Designing a minibinder against an acyltransferase

The target is an acyltransferase, or possibly one domain of it: MEKSQGLGLFNASHKFFAEIDSKFLSGFLGQIPTDIWSKLYTLWLKLAGAKIEKGSVVHYKVRVWKPENIIIGKGVSVPASTDMAGMGRIKIGDYTLIGANVSFITNNHPLEEKNLSWQEVLIGTQQDINVGKFCWLMNDTKLIAGRSGLSINDFSWIASGSTVVKDIGKAELWGGSPAKFIRKIHTHHEK

The starting minibinder is: MSRREELFERMSLILISFKEIAKKYGSFDEAMSDEEGGKELKELIASFLSLLKETIEFFEEEN

Predicted starting complex, target first:
Amino acid sequence: MEKSQGLGLFNASHKFFAEIDSKFLSGFLGQIPTDIWSKLYTLWLKLAGAKIEKGSVVHYKVRVWKPENIIIGKGVSVPASTDMAGMGRIKIGDYTLIGANVSFITNNHPLEEKNLSWQEVLIGTQQDINVGKFCWLMNDTKLIAGRSGLSINDFSWIASGSTVVKDIGKAELWGGSPAKFIRKIHTHHEK
Amino acid sequence: MSRREELFERMSLILISFKEIAKKYGSFDEAMSDEEGGKELKELIASFLSLLKETIEFFEEEN
Repeated sequence: MEKSQGLGLFNASHKFFAEIDSKFLSGFLGQIPTDIWSKLYTLWLKLAGAKIEKGSVVHYKVRVWKPENIIIGKGVSVPASTDMAGMGRIKIGDYTLIGANVSFITNNHPLEEKNLSWQEVLIGTQQDINVGKFCWLMNDTKLIAGRSGLSINDFSWIASGSTVVKDIGKAELWGGSPAKFIRKIHTHHEK
Repeated sequence: MSRREELFERMSLILISFKEIAKKYGSFDEAMSDEEGGKELKELIASFLSLLKETIEFFEEEN
């Protein structure tokens, strides 16, 4: 019962941010800059359990349904078009750049598992995505965690439009759908 | 209940209250223009700003 009340409170207040542009709220409140709303949303997500370090902001249009599973390092901007609505753990390291329309897909429906009921298949499973520091997730990148999760190590670049289903090592450029290793990259920010 | 959870509940209830006042008067702007709605919003905004200050200080203390 108390968990149900807490979920109700979270969902009801989360809708405030989703409805800022509605006719009920948008007049004077709609004149407040987007970055202020996003800073308030980020603060509220931290109160709800997210671990978001200084200098980072989650745009107020980004849906986060399990904030305690969100860990964001320093200096990360999560753009409005980001999909991180899944329930699995998402960690994003310091100063990682996130392009437009990047998706963090942490949910899976194990349709071929014979030891699960259909209800268990429909509920699904969650796996973790860990992105290191100083990465560049270019536009339209999809990060899809498999059964063991997905790790993208520090200083790695993922080319626009890529679908990443395998772990990426440190300082590597990957691209394609599915993404493949292209080359090592030289970075001046390791120092 | 932890301090973070207390602040979460208070912030969340204030956000819901802004929506409910807007709904009661038809919109946020109509509430602001109404004599009674304006008084309700003034009190809610003051509570909100005070809570924001508490919340910012809470996270600064955690470092």

All structures and binding outcomes here come from prediction, not measurement.

1. The E9A variant is predicted to bind on par with the starting design, our current lead. Binder E9, in helix 1, rests against target L9, whereas alanine only grazes target L9 and M1. Losing both the charge and most of the side chain makes little difference, which suggests that the glutamate contributes little. The lead is unchanged.

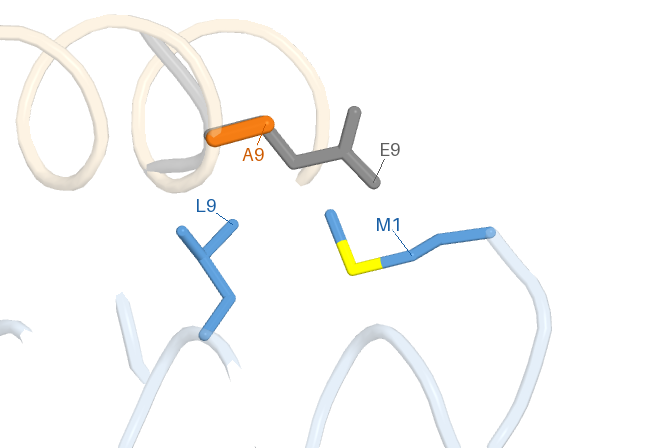
The E9A swap beside target M1 and L9, with the old side chain in gray, the new one in orange and target residues in blue. Each close-up shows one of several predicted models, with close polar atoms joined by dashes; the text counts only contacts that most of the models share.

2. With F18S, predicted binding gets much worse. Binder F18, in helix 1, only brushes target F16 and L25, yet the serine variant has no reliable placement on the target. Such light contact hardly explains the loss. The ring may also support the binder's own fold, which a small polar side chain would do poorly. The swap is dropped.

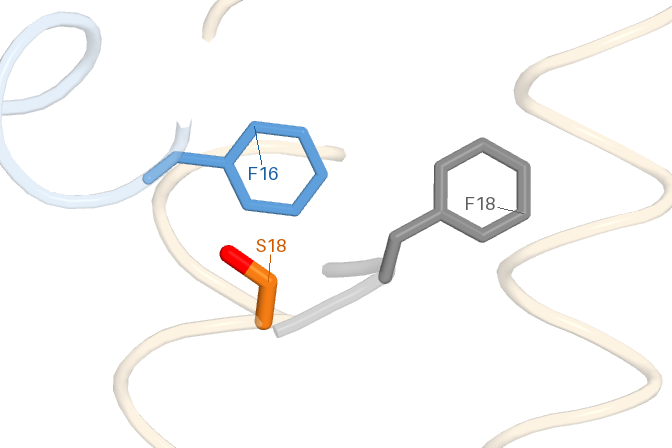
The F18S swap, shown with target F16.

3. Given S27E, the model expects greatly diminished binding. Binder S27 sits in the loop before helix 2 and lies against target F24. With glutamate there, no dependable complex emerges. A longer, charged side chain may fit badly beside the aromatic ring, or it may disturb the turn into the helix. Serine stays.

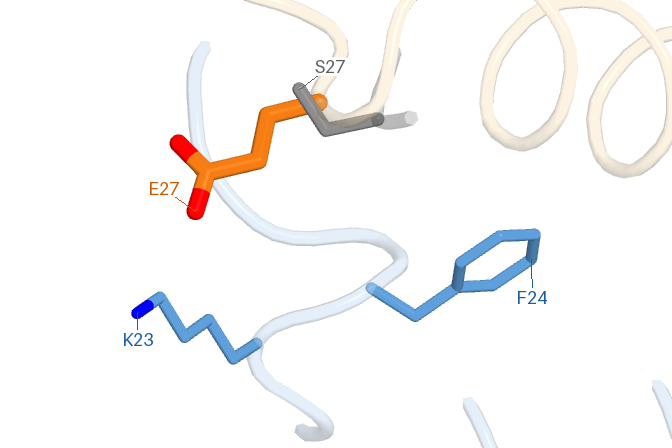
The S27E swap, shown with target K23 and F24.

4. The K19R variant should, by prediction, bind more tightly than the current lead. Binder K19, in helix 1, packs against target F16 and forms a salt bridge with target E19. Arginine keeps both and also reaches target K15. Nearby, binder F18 settles onto target F16, binder K23 onto target F24, and binder F28 onto target L25. Since the charge is unchanged, the gain probably comes from fuller packing in this region. This variant becomes the lead.

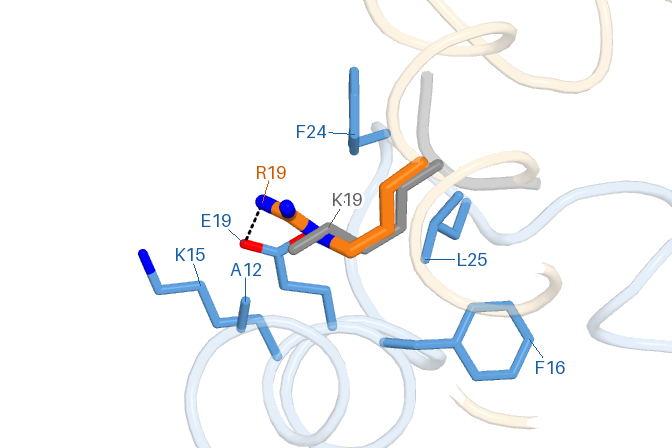
The K19R swap among target A12, K15, F16, E19, F24 and L25.

5. For R4Y+I16N, the computed affinity is sharply down. Both positions are in binder helix 1, where R4 leans on target L47 and I16 on target A12 and S13. The variant cannot be placed with any certainty. Asparagine puts a polar amide where a hydrophobic side chain fitted, and tyrosine exchanges a flexible, charged chain for a rigid ring. Either could be responsible, and neither is kept.

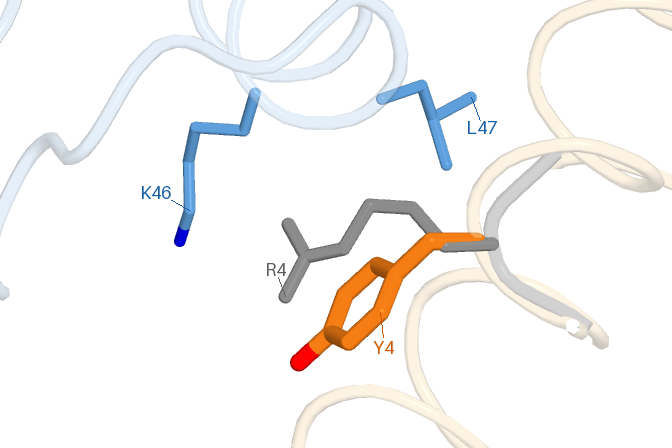
R4Y near target K46 and L47, with the variant laid onto the earlier design's pose.

6. The A22E+N63T variant is expected to bind far more weakly than the current lead. Binder A22, in helix 1, sits against target F24, while N63, at the binder's C-terminus, has no lasting contact with the target. The prediction settles on no clear binding mode. A22E is the likelier cause, since it brings bulk and charge up to an aromatic ring, but the swaps are not tested separately. Both are discarded.

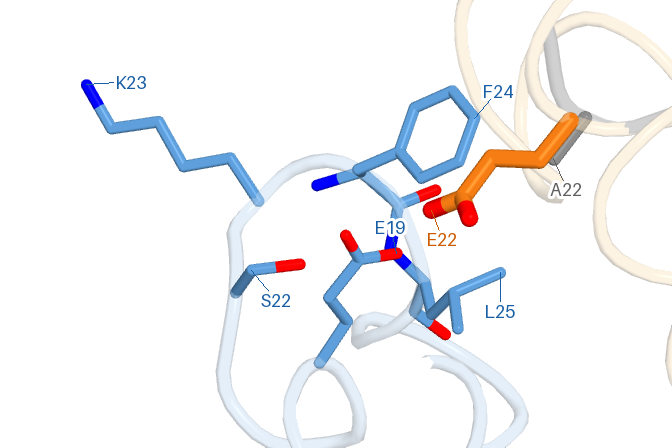
A22E near target E19, S22, K23, F24 and L25, with the variant laid onto the earlier design's pose.

7. With L51V+T55S, modelled binding improves. Both swaps shorten side chains in binder helix 3. Position 51 makes no regular target contact before or after, and S55 touches target L43 and L47 just as T55 does. Elsewhere, binder M11 gains contact with target L40 as binder L52 loses it, and binder E9 picks up target M1. The smaller residues may let the helices settle differently against the target, though we cannot credit either swap alone. Both join K19R in the new lead.

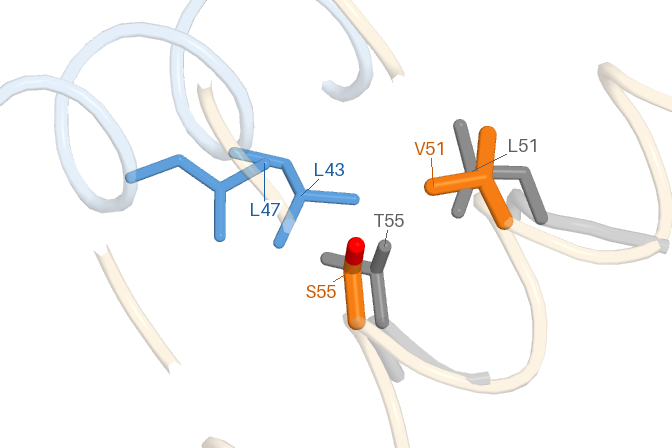
The T55S and L51V swaps, shown with target L43 and L47.

8. Given L49K, the model expects essentially unaltered binding. Neither leucine nor lysine at this position in binder helix 3 stays in touch with the target. The site is probably exposed to solvent, where a charge is easily accommodated. With nothing gained, the lead keeps L49.

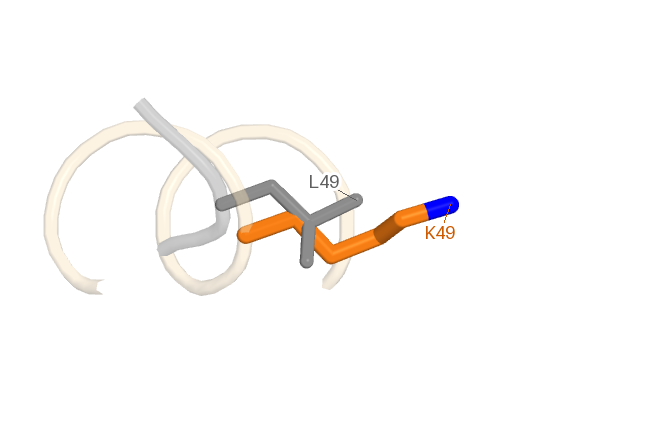
The L49K swap, with no target residue close enough to be drawn.

9. The E9R variant should bind about as well as the current lead, according to the prediction. Binder E9 now touches target M1 and L9, and arginine retains only the L9 contact. Reversing the charge matters as little as removing it did, so this position seems to have no important electrostatic role. The swap is not adopted.

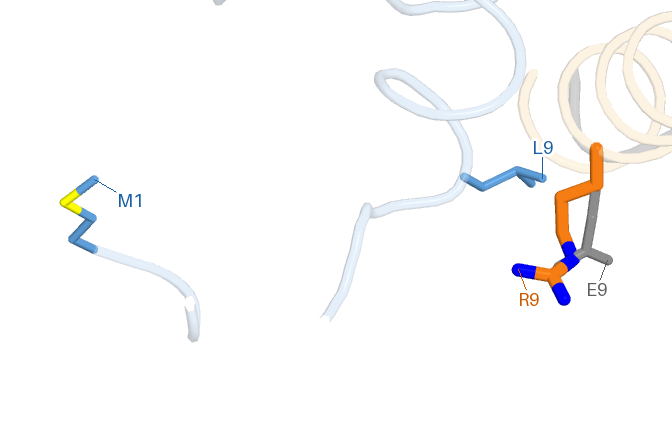
The E9R swap beside target M1 and L9.

10. For F59V, the computed affinity is roughly flat. Binder F59, in helix 3, covers target L43, K46 and L47. Valine still meets L43 and K46 but no longer reaches L47, and binder E9 slips away from target M1. A smaller hydrophobic side chain appears sufficient, perhaps because binder L7, M11 and S55 also cover target L47 in the lead. F59 remains.

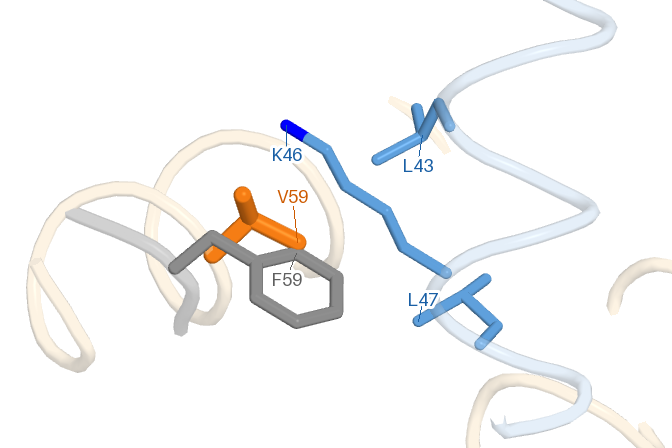
The F59V swap, shown with target L43, K46 and L47.

11. The S12E+L13I variant is predicted to bind much more weakly than the current lead. In binder helix 1, S12 hydrogen-bonds to target S13 and W44, and both S12 and L13 lie against target L9. Glutamate keeps those hydrogen bonds, adds one to the backbone of target F10 and presses on W44. However, binder positions 8, 9, 12 and 13 all lose target L9, and binder E9 also loses target M1. New contacts from binder I16 to target L9 and binder L52 to target L40 evidently do not compensate. Burying a larger, charged group may displace the helix, although L13I could share the blame. Extra hydrogen bonding does not guarantee a better design, and the pair is dropped.

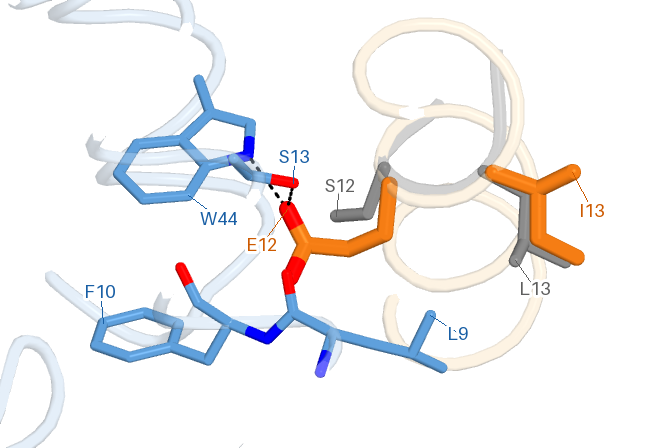
The S12E and L13I swaps among target L9, F10, S13 and W44.

12. With L13K+F48L, predicted binding stays about where it was. In binder helix 1, K13 only skims target L9, on which L13 rests. In helix 3, L48 gives up the contact that F48 makes with target L40, but binder L52 moves onto that residue and may make up for it. Binder E9 loses target M1. Neither original side chain looks essential in this combination, and the lead stands.

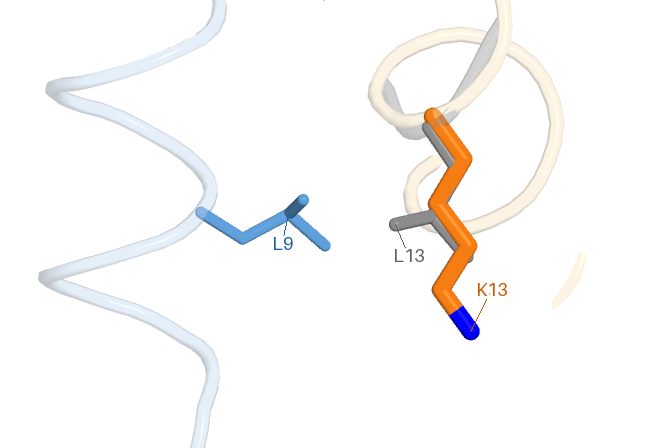
The L13K swap beside target L9.

13. Given L15G, the model expects severely diminished binding. Binder L15, in helix 1, nestles among target F16, F17 and W44, an aromatic cluster well suited to leucine. The glycine variant yields no trustworthy arrangement of the two proteins. Removing the side chain probably leaves a hydrophobic cavity, and glycine also tends to destabilize helices. Leucine is retained.

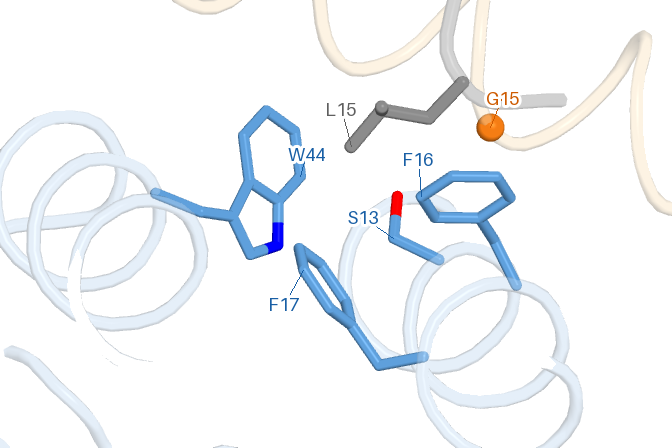
The L15G swap among target S13, F16, F17 and W44.

14. The S50K variant should match the current lead in predicted binding. Like its neighbor at 49, position 50 in binder helix 3 makes no sustained target contact with either side chain. The lysine presumably points into solvent, and it is not carried forward.

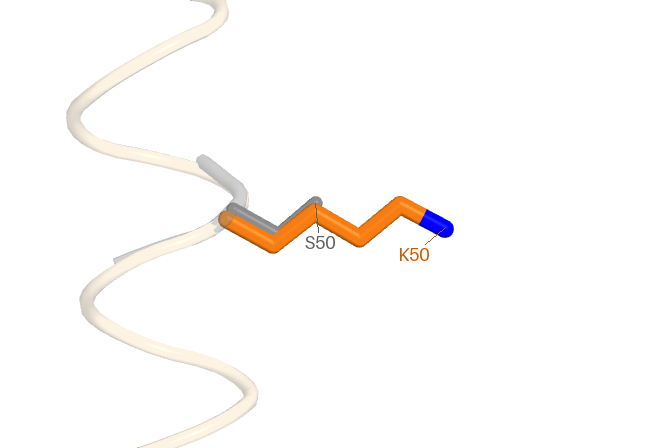
The S50K swap, with no target residue near enough to be shown.

15. For M11K+F48Q, the computed affinity falls steeply. Binder M11, in helix 1, lies across target L40, W44 and L47, and binder F48, in helix 3, also meets target L40. The variant has no convincing docked structure. These swaps bring a charge and a polar amide to a hydrophobic patch, where shedding their water would be costly. The earlier tolerance of F48L does not clear F48Q, because leucine is still nonpolar. We cannot divide the blame, and both swaps are rejected.

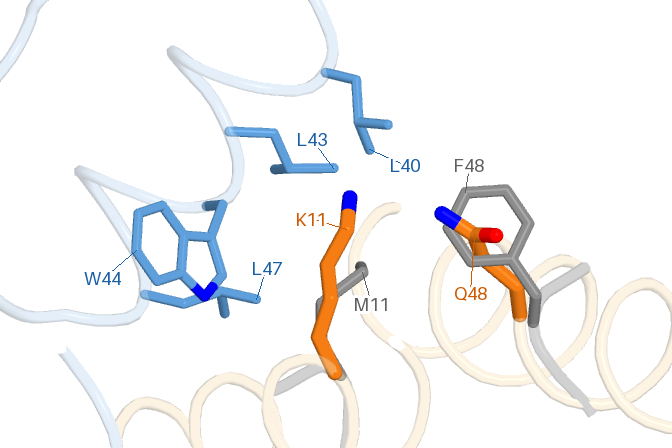
M11K and F48Q near target L40, L43, W44 and L47, with the variant laid onto the earlier design's pose.

16. The E9F variant is expected to bind more weakly than the current lead. Phenylalanine touches target M1 and L9, just as binder E9 does, so the contacts do not explain the decline. Since alanine and arginine are both tolerated, a rigid aromatic ring may simply be an awkward shape here. E9 stays.

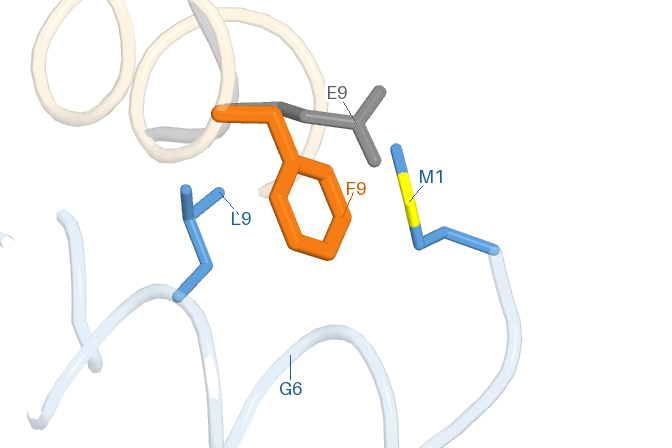
The E9F swap, shown with target M1, G6 and L9.

17. With R19L, modelled binding gets better. Binder R19 packs against target K15 and F16 and forms a salt bridge with target E19. Leucine gives up the salt bridge and the F16 contact, keeps K15, and packs against target E19 and L25. Binder E9 also loses target M1. Across lysine, arginine and leucine, the fit of the side chain seems to matter more than its charge. An exposed salt bridge often yields little, because both partners already interact well with water. This variant becomes the lead.

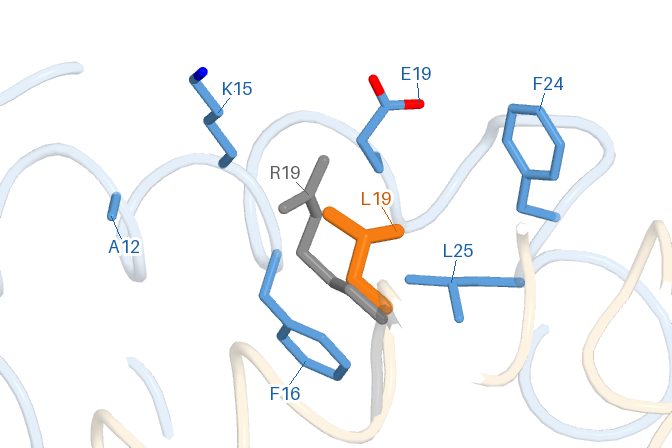
The R19L swap among target A12, K15, F16, E19, F24 and L25.

The best design overall carries K19L+L51V+T55S, with position 19 reached by way of arginine. It is predicted to bind far better than the starting design, and its interface is modelled with confidence.

Its sequence is: MSRREELFERMSLILISFLEIAKKYGSFDEAMSDEEGGKELKELIASFLSVLKESIEFFEEEN

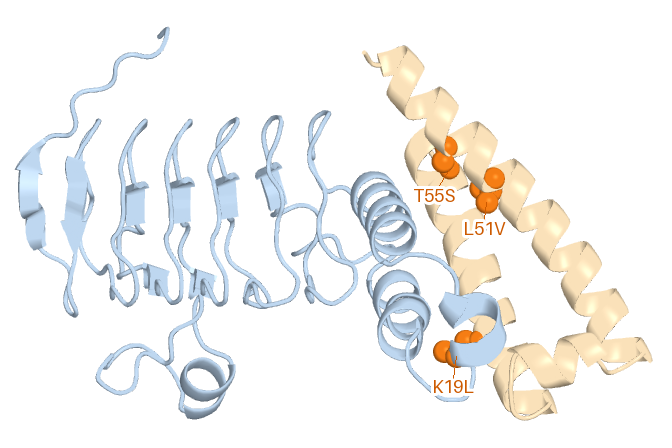
The whole final complex, with the target in pale blue, the binder in pale orange and side chains that differ from the start as orange spheres.

What does this target want from a binder? The predictions favor a largely hydrophobic face on binder helix 1. Binder F8 covers target L9, F10, W44, L47 and A48, although it is never varied. Binder L15 fills the space among target F16, F17 and W44, and F18 adjoins target F16. Cutting either L15 or F18 down to a tiny residue is strongly disfavored. Results from paired swaps also suggest keeping binder M11 and I16 nonpolar, and keeping S12 small and able to hydrogen-bond to target S13 and W44. At binder position 19, leucine packed against target K15, E19 and L25 is preferred to either salt-bridging residue.

Around target F24, the predictions favor small, uncharged residues: serine at binder position 27 and probably alanine at 22. Beside them, binder F28 and D29 hydrogen-bond to the target backbone, though neither is tested. In binder helix 3, the smaller V51 and S55 are favored as a pair, and positions 48 and 59 appear to accept smaller hydrophobic residues.

Binder positions 49 and 50 tolerate lysine, as does 13 alongside F48L, and position 9 accepts alanine or either charge but disfavors phenylalanine. Above all, the predictions argue against removing hydrophobic support around target F16, F17 and W44, and against pushing charged side chains onto target F24 or the patch formed by target L40, W44 and L47.